The target is the ribonuclease P protein component from Monoglobus: MKGIAVLKRNTDFRRLYRQGKSAVTSTLVVYAMPNRQGTDRLGLTAGKKVGCAVKRNRAKRRLRALFADYSIKRLSGSVKKSCDFVIVARAAAVDASPARLRADFETAVSKVIKAAGV

The starting binder is an antibody Fv: VH: QVQLVQSGAEVKKPGSSVKVSCKASGGTFINLIISWVRQAPGQGLEWMGGITIVDDTTNYAQKFQGRVTITADESTSTAYMELSSLRSEDTAVYYCARVPTNDGDDGDYSGEALDIWGQGTTVTVSS VL: QSALTQPASVSASPGQSITISCTGTSSDVGGLDYVSWYQQHPGKAPKLLIFDVSKRPSGVSHRFSGSKSGNTASLTISGLQAEDEADYYCASLTKNDHFVFGTGTKVTVL

Structure prediction before any mutation:
Amino acid sequence: MKGIAVLKRNTDFRRLYRQGKSAVTSTLVVYAMPNRQGTDRLGLTAGKKVGCAVKRNRAKRRLRALFADYSIKRLSGSVKKSCDFVIVARAAAVDASPARLRADFETAVSKVIKAAGV
Amino acid sequence: QVQLVQSGAEVKKPGSSVKVSCKASGGTFINLIISWVRQAPGQGLEWMGGITIVDDTTNYAQKFQGRVTITADESTSTAYMELSSLRSEDTAVYYCARVPTNDGDDGDYSGEALDIWGQGTTVTVSS
Amino acid sequence: QSALTQPASVSASPGQSITISCTGTSSDVGGLDYVSWYQQHPGKAPKLLIFDVSKRPSGVSHRFSGSKSGNTASLTISGLQAEDEADYYCASLTKNDHFVFGTGTKVTVL
Repeated sequence: MKGIAVLKRNTDFRRLYRQGKSAVTSTLVVYAMPNRQGTDRLGLTAGKKVGCAVKRNRAKRRLRALFADYSIKRLSGSVKKSCDFVIVARAAAVDASPARLRADFETAVSKVIKAAGV
Repeated sequence: QVQLVQSGAEVKKPGSSVKVSCKASGGTFINLIISWVRQAPGQGLEWMGGITIVDDTTNYAQKFQGRVTITADESTSTAYMELSSLRSEDTAVYYCARVPTNDGDDGDYSGEALDIWGQGTTVTVSS
Repeated sequence: QSALTQPASVSASPGQSITISCTGTSSDVGGLDYVSWYQQHPGKAPKLLIFDVSKRPSGVSHRFSGSKSGNTASLTISGLQAEDEADYYCASLTKNDHFVFGTGTKVTVL
């Protein structure tokens, strides 16, 4: 089943931070770059300034839900190269309104995909 | 483009601590990756550690583990390096430098070099 | 992590070419392609000359070139000029995600 694989290794996060195209919003940062895997891969993290494990896990859960919806749209669209994504939650991602978090997510992802040429 | 401006020279006594600042301008601070490098008088360059600001991940050279702390403050766009338990051998010029990232500039960069350097901060440790 | 090994000094006349070696291990220079080179004039901050073994940043003269073979990287300065008199450092990423400098080479233009 085609879907989203997970980036877990610190070296994957460091690669995206250095080589990926990025977009910064008030609630999150998105990094992306093309891959050769044939499927999108996603790494999620929260900065230490987000707070305790409960807050960090909440922020990551909210971003995973947004990416899941985006991934469905992406699979149904026209031909694109598969990408690696890293998304970093900022402190505001914990309690930002659903509308604000979604708007930030969509803005950031659109920008990095356009910049990466995919 | 990104510029790094460091705090001024410091004179310290053995056993104390020093905290050097590195203010960034001309870019987006949260995306920066900053390294700290020192150079004792007449000696070579020595990497101390670095910080990935977006997630506050730090990495320290073994020699400095336990004595160095690298932090960043997004509200002031400033990175810091604090070295504790100072000795005379810590007399050096301390530099901050950027690890390049692919943040919308021309071409693709590797992230394993130091392309923009601060002016250096002289720290003198004397009794 | 030990410093990468460089010759202490190299000298040549203007117009000649010199090569500076930088020897590490399979855990840095040999095993990764993240070697960089820096020029430092007295009293100034280092300047990046070469990254990723052989790539030049914009604005760096084509007289500077980099390469590697095995555990040894090399910086070549062709057409040596008086202003090339400086200290030169190599550096490499290590497999432990540390960064390590070479011991440095003083280049003298005769």

H: and L: mark heavy- and light-chain residues, numbered sequentially along each chain; target residues have no prefix. The site combines a hydrophobic patch (helix residue Y17 and strand residues V24, V29, Y31 and V88) with basic residues, including R14, R18, K48, K49 and R90. Initially, H:V54 sits against the patch, H:E112 forms salt bridges with R14 and R18, and H:E74 pairs with R90.

All structures and binding outcomes here are computed predictions, not measurements. Each design is compared with the reference, the best design so far.

## Design 1

What happens with H:T57→E, L:L93→I and L:D97→L?

Result: The mutations are predicted to improve binding, giving a new reference. L:L97 lies against R14, as the aspartate did, while H:E57 and L:I93 gain faint contacts with K48 and R14, respectively. Glutamate may suit these basic surroundings, but no mutation is isolated.

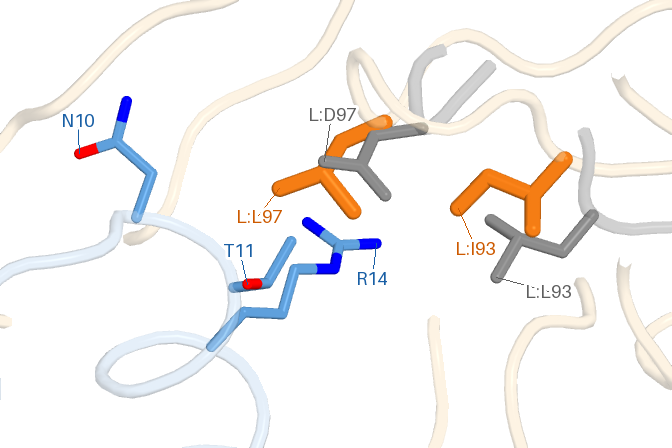
L:D97→L and L:L93→I near N10, T11 and R14, with old side chains gray, new ones orange and target residues blue. Dashes in these pictures mark polar contacts in a single prediction; the text goes by what most predictions agree on, which may be fewer bonds.

## Design 2

How do H:I33→L, H:V54→R and H:T101→A fare?

Result: They are predicted to weaken binding greatly, and no reliable pose emerges. In the reference, H:I33 contacts Y17 and R18, and H:V54 nestles among Y17, V29, Y31 and V88. A long, charged arginine probably fits that patch poorly.

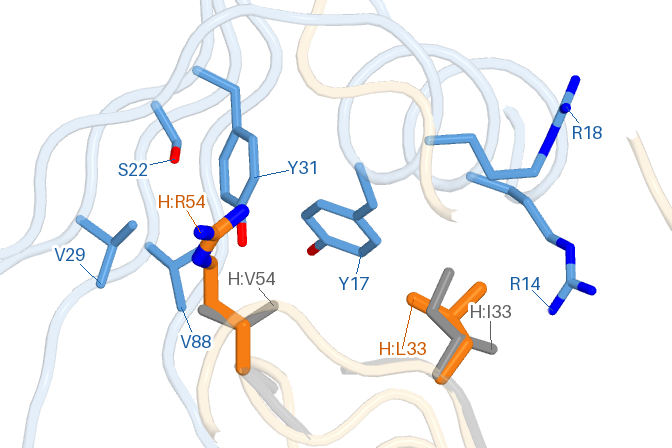
H:V54→R and H:I33→L laid onto the reference pose, near Y17, R18, V29, Y31 and V88.

## Design 3

What follows from H:D55→V, H:D56→E and H:G104→L?

Result: This set is predicted to strengthen binding and becomes the reference. H:V55 trades a hydrogen bond to Y17 for added packing against V88. H:E56 loses the K49 salt bridge but gains a backbone hydrogen bond to K48.

Where glycine offered only a backbone hydrogen bond to K21, H:L104 pairs with the S22 backbone and lies against K21, S22, K111, V112 and A115. Burying more nonpolar surface plausibly helps, though the mutations share the credit.

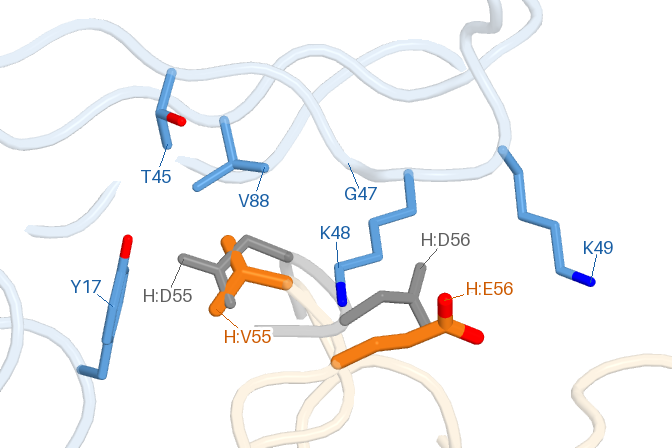
H:D55→V and H:D56→E beside Y17, K48, K49 and V88.

## Design 4

What do H:I33→M, H:Y109→N and L:L97→F do?

Result: Together they are predicted to impair binding. H:M33 keeps its R18 contact and L:F97 additionally reaches T11. However, the hydrogen bond from H:Y109 to the R18 backbone disappears and H:V54 leaves Y17, losses that may outweigh the gain.

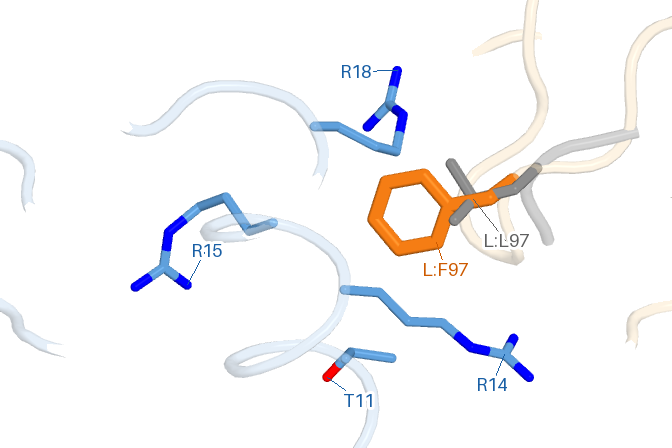
L:L97→F beside T11, R14, R15 and R18.

## Design 5

How does binding respond to H:T28→V, H:L104→F and L:F99→I?

Result: Binding is predicted to weaken. H:V28 only grazes V24, L:I99 loses a faint R18 contact, and H:F104 keeps none of leucine's steady contacts. The rigid ring may not fit where the branched chain did.

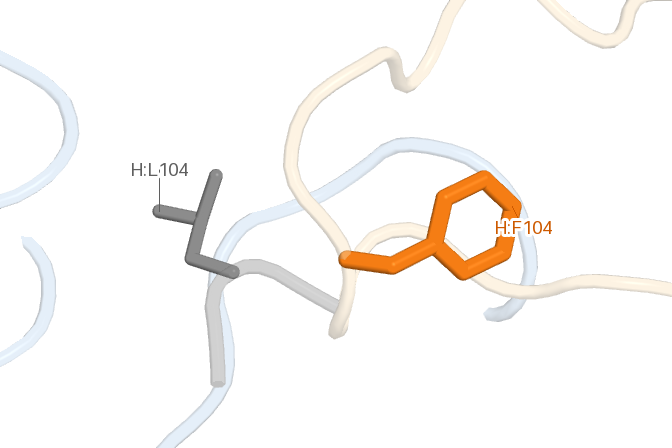
H:L104→F, with the old binder laid onto the new pose and no target residue close enough to draw.

## Design 6

What about H:V55→E, H:E56→Y and H:N102→T?

Result: The combination is predicted to impair binding severely. The pose shifts: H:E55 hydrogen-bonds to Y17 and K48 but leaves V88, and H:Y56 contacts K49 instead of K48. H:T102 exchanges asparagine's hydrogen bonds with Q19 and S22 for backbone pairing with R18. The new contacts apparently cannot replace the old.

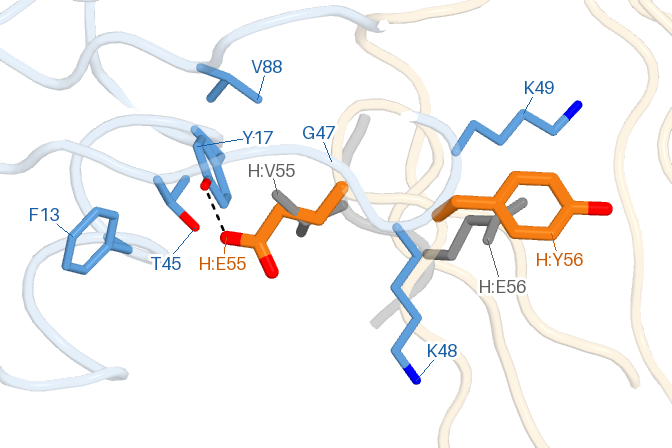
H:V55→E and H:E56→Y near Y17, T45, K48, K49 and V88.

## Design 7

What comes of H:T28→F, H:V99→D and H:N102→T?

Result: Much weaker binding is predicted, without a dependable pose. The reference has H:T28 against V24, H:V99 near R18 and H:N102 bonded to Q19 and S22. Design 6 shares H:N102→T, making it a suspect, although it is never tested alone.

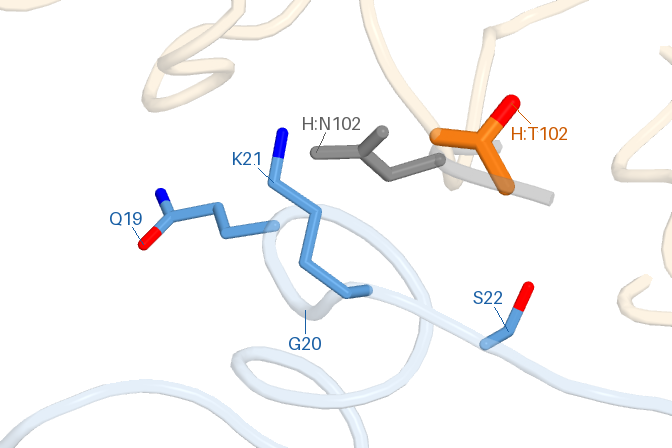
H:N102→T near Q19, G20, K21 and S22.

## Design 8

How do H:E56→K, H:V99→L and H:Y109→G compare with the reference?

Result: They are predicted to weaken binding sharply, and the binder cannot be placed reliably. Lysine may be repelled by K48 and K49, while glycine removes the tyrosine that bonded to the R18 backbone.

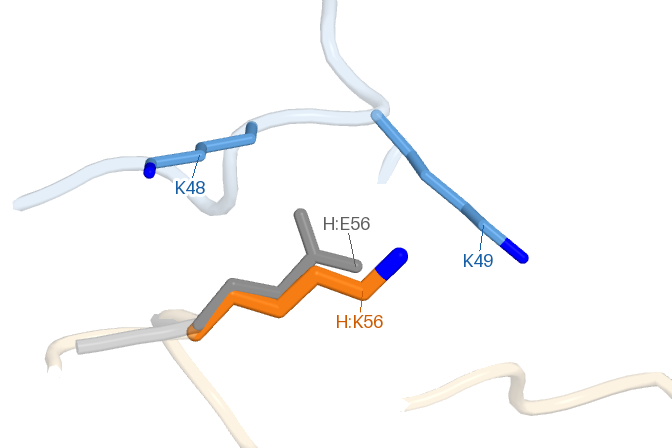
H:E56→K beside K48 and K49.

## Design 9

What does H:N31→T do alone?

Result: It is predicted to improve binding and joins the reference. Asparagine's hydrogen bonds to S22 and Y31 give way to light contacts with S22, V24, V29 and Y31, while H:V54 regains packing against Y31. Threonine may let the neighboring loop settle onto the patch.

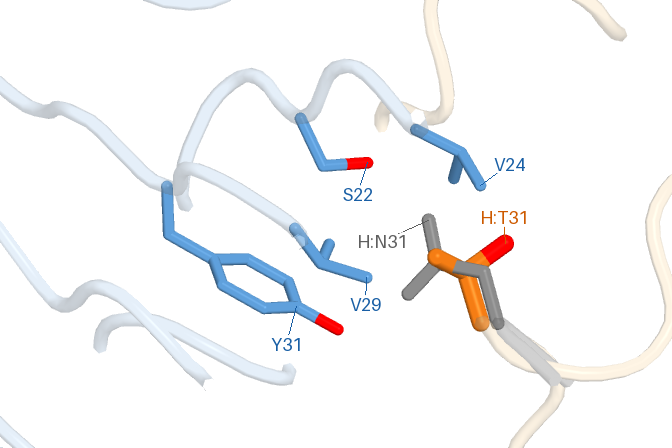
H:N31→T among S22, V24, V29 and Y31.

## Design 10

What is the effect of H:S110→A?

Result: Predicted binding is essentially unchanged, so the reference stays. Serine brushes R18 and Q19, whereas alanine rests against Q19. The hydroxyl seems dispensable.

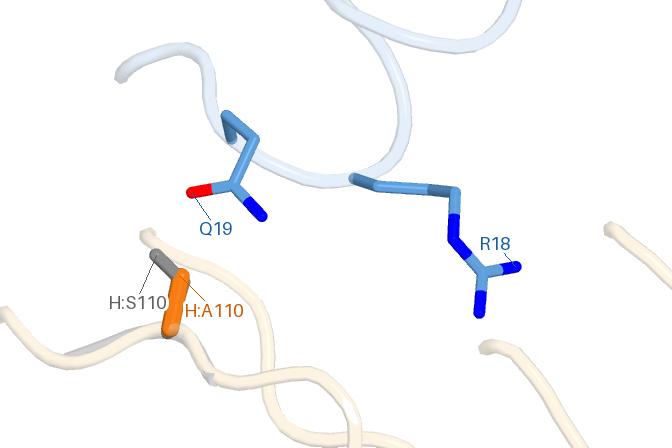
H:S110→A beside R18 and Q19.

## Design 11

How does H:I33→V fare?

Result: It is predicted to leave binding about the same and is not kept. The shorter side chain loosens contact with R18, while a salt bridge appears between H:D105 and K111, possibly compensating.

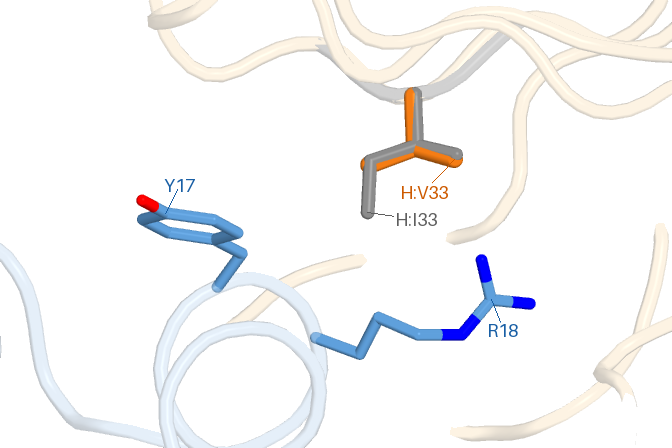
H:I33→V beside Y17 and R18.

## Design 12

What happens with H:V54→I, H:D105→F and L:F99→W?

Result: These mutations are predicted to impair binding greatly. H:I54 loses Y31, neither new aromatic residue makes steady contact, and H:N102 and H:L104 lose backbone pairing with S22. The added bulk may disturb a close fit.

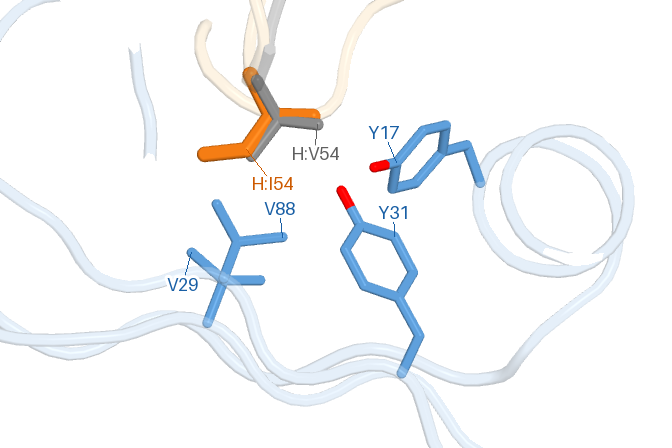
H:V54→I among Y17, V29, Y31 and V88.

## Design 13

What follows from H:D103→Y, H:L104→M and H:S110→D?

Result: Binding is predicted to weaken substantially. H:Y103 presses more closely on S22 and V24, and H:D110 only skims Q19. H:M104 keeps its backbone pairing but loses K21, V112 and A115, while H:N102 unpairs from S22. Those losses may outweigh tyrosine's packing.

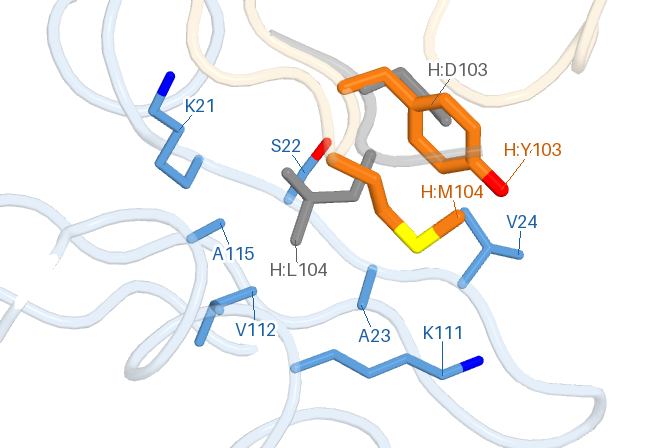
H:L104→M and H:D103→Y near K21, S22, V24, K111, V112 and A115.

## Design 14

What does H:D103→E do alone?

Result: It is predicted to impair binding. Aspartate lightly touches S22 and V24; glutamate instead makes a backbone hydrogen bond to K21. Meanwhile, H:N102 loses its S22 pairing, H:L104 leaves K21 and H:T101 leaves R18. With charge unchanged, the extra length probably unsettles the loop.

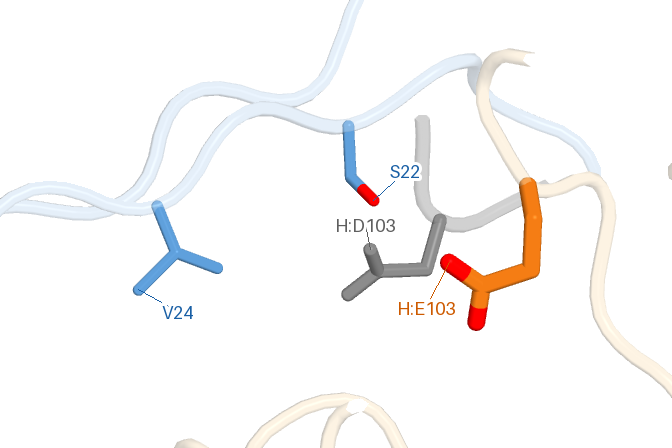
H:D103→E beside S22 and V24.

## Design 15

What comes of H:P100→L, H:T101→V and L:I93→M?

Result: The trio is predicted to weaken binding. Both heavy-chain positions keep their R18 contacts and L:M93 brushes R14 instead of R18, but the pose shifts. H:E57 loses its salt bridge to R14, and H:N102 its hydrogen bonds to Q19 and S22. Proline may help hold this loop in shape.

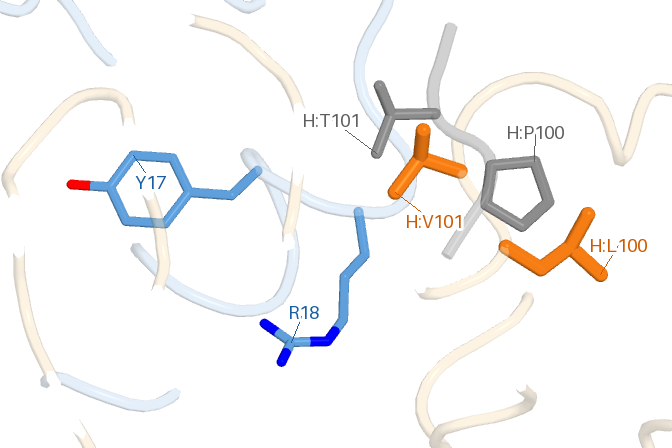
H:T101→V and H:P100→L near Y17 and R18.

## What the predictions favor

Design 9 is the best overall and is predicted to bind far more strongly than the start. It carries H:N31→T, H:D55→V, H:D56→E, H:T57→E, H:G104→L, L:L93→I and L:D97→L.

Its sequence is: VH: QVQLVQSGAEVKKPGSSVKVSCKASGGTFITLIISWVRQAPGQGLEWMGGITIVVEETNYAQKFQGRVTITADESTSTAYMELSSLRSEDTAVYYCARVPTNDLDDGDYSGEALDIWGQGTTVTVSS VL: QSALTQPASVSASPGQSITISCTGTSSDVGGLDYVSWYQQHPGKAPKLLIFDVSKRPSGVSHRFSGSKSGNTASLTISGLQAEDEADYYCASITKNLHFVFGTGTKVTVL

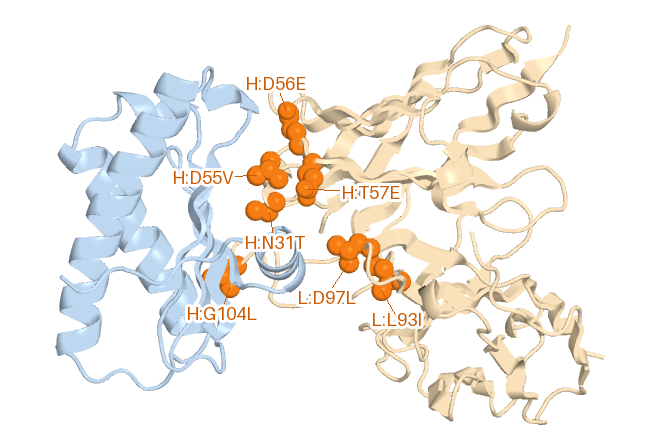
The final complex, with the target pale blue, the binder pale orange and mutated side chains as orange spheres.

The predictions favor compact nonpolar side chains, H:V54 and H:V55, on the patch around Y17 and V88, with H:I30 against V24 and V29 and a small threonine at H:31. Acidic residues suit the basic surroundings: H:E57 meets R14, H:E112 meets R18 and H:E74 meets R90, while H:E56 rests against K48. Nonpolar L:L97 lies along R14 and R18. In the third heavy-chain loop, the favored arrangement pairs H:N102 and H:L104 with the S22 backbone and lets leucine reach K111, V112 and A115.

The predictions disfavor lengthening H:D103 to glutamate. Less certainly, because the mutations come in groups, they argue against extra bulk or charge at H:54 and H:55, positive charge at H:56, and replacing H:P100, H:N102, H:L104 or H:Y109.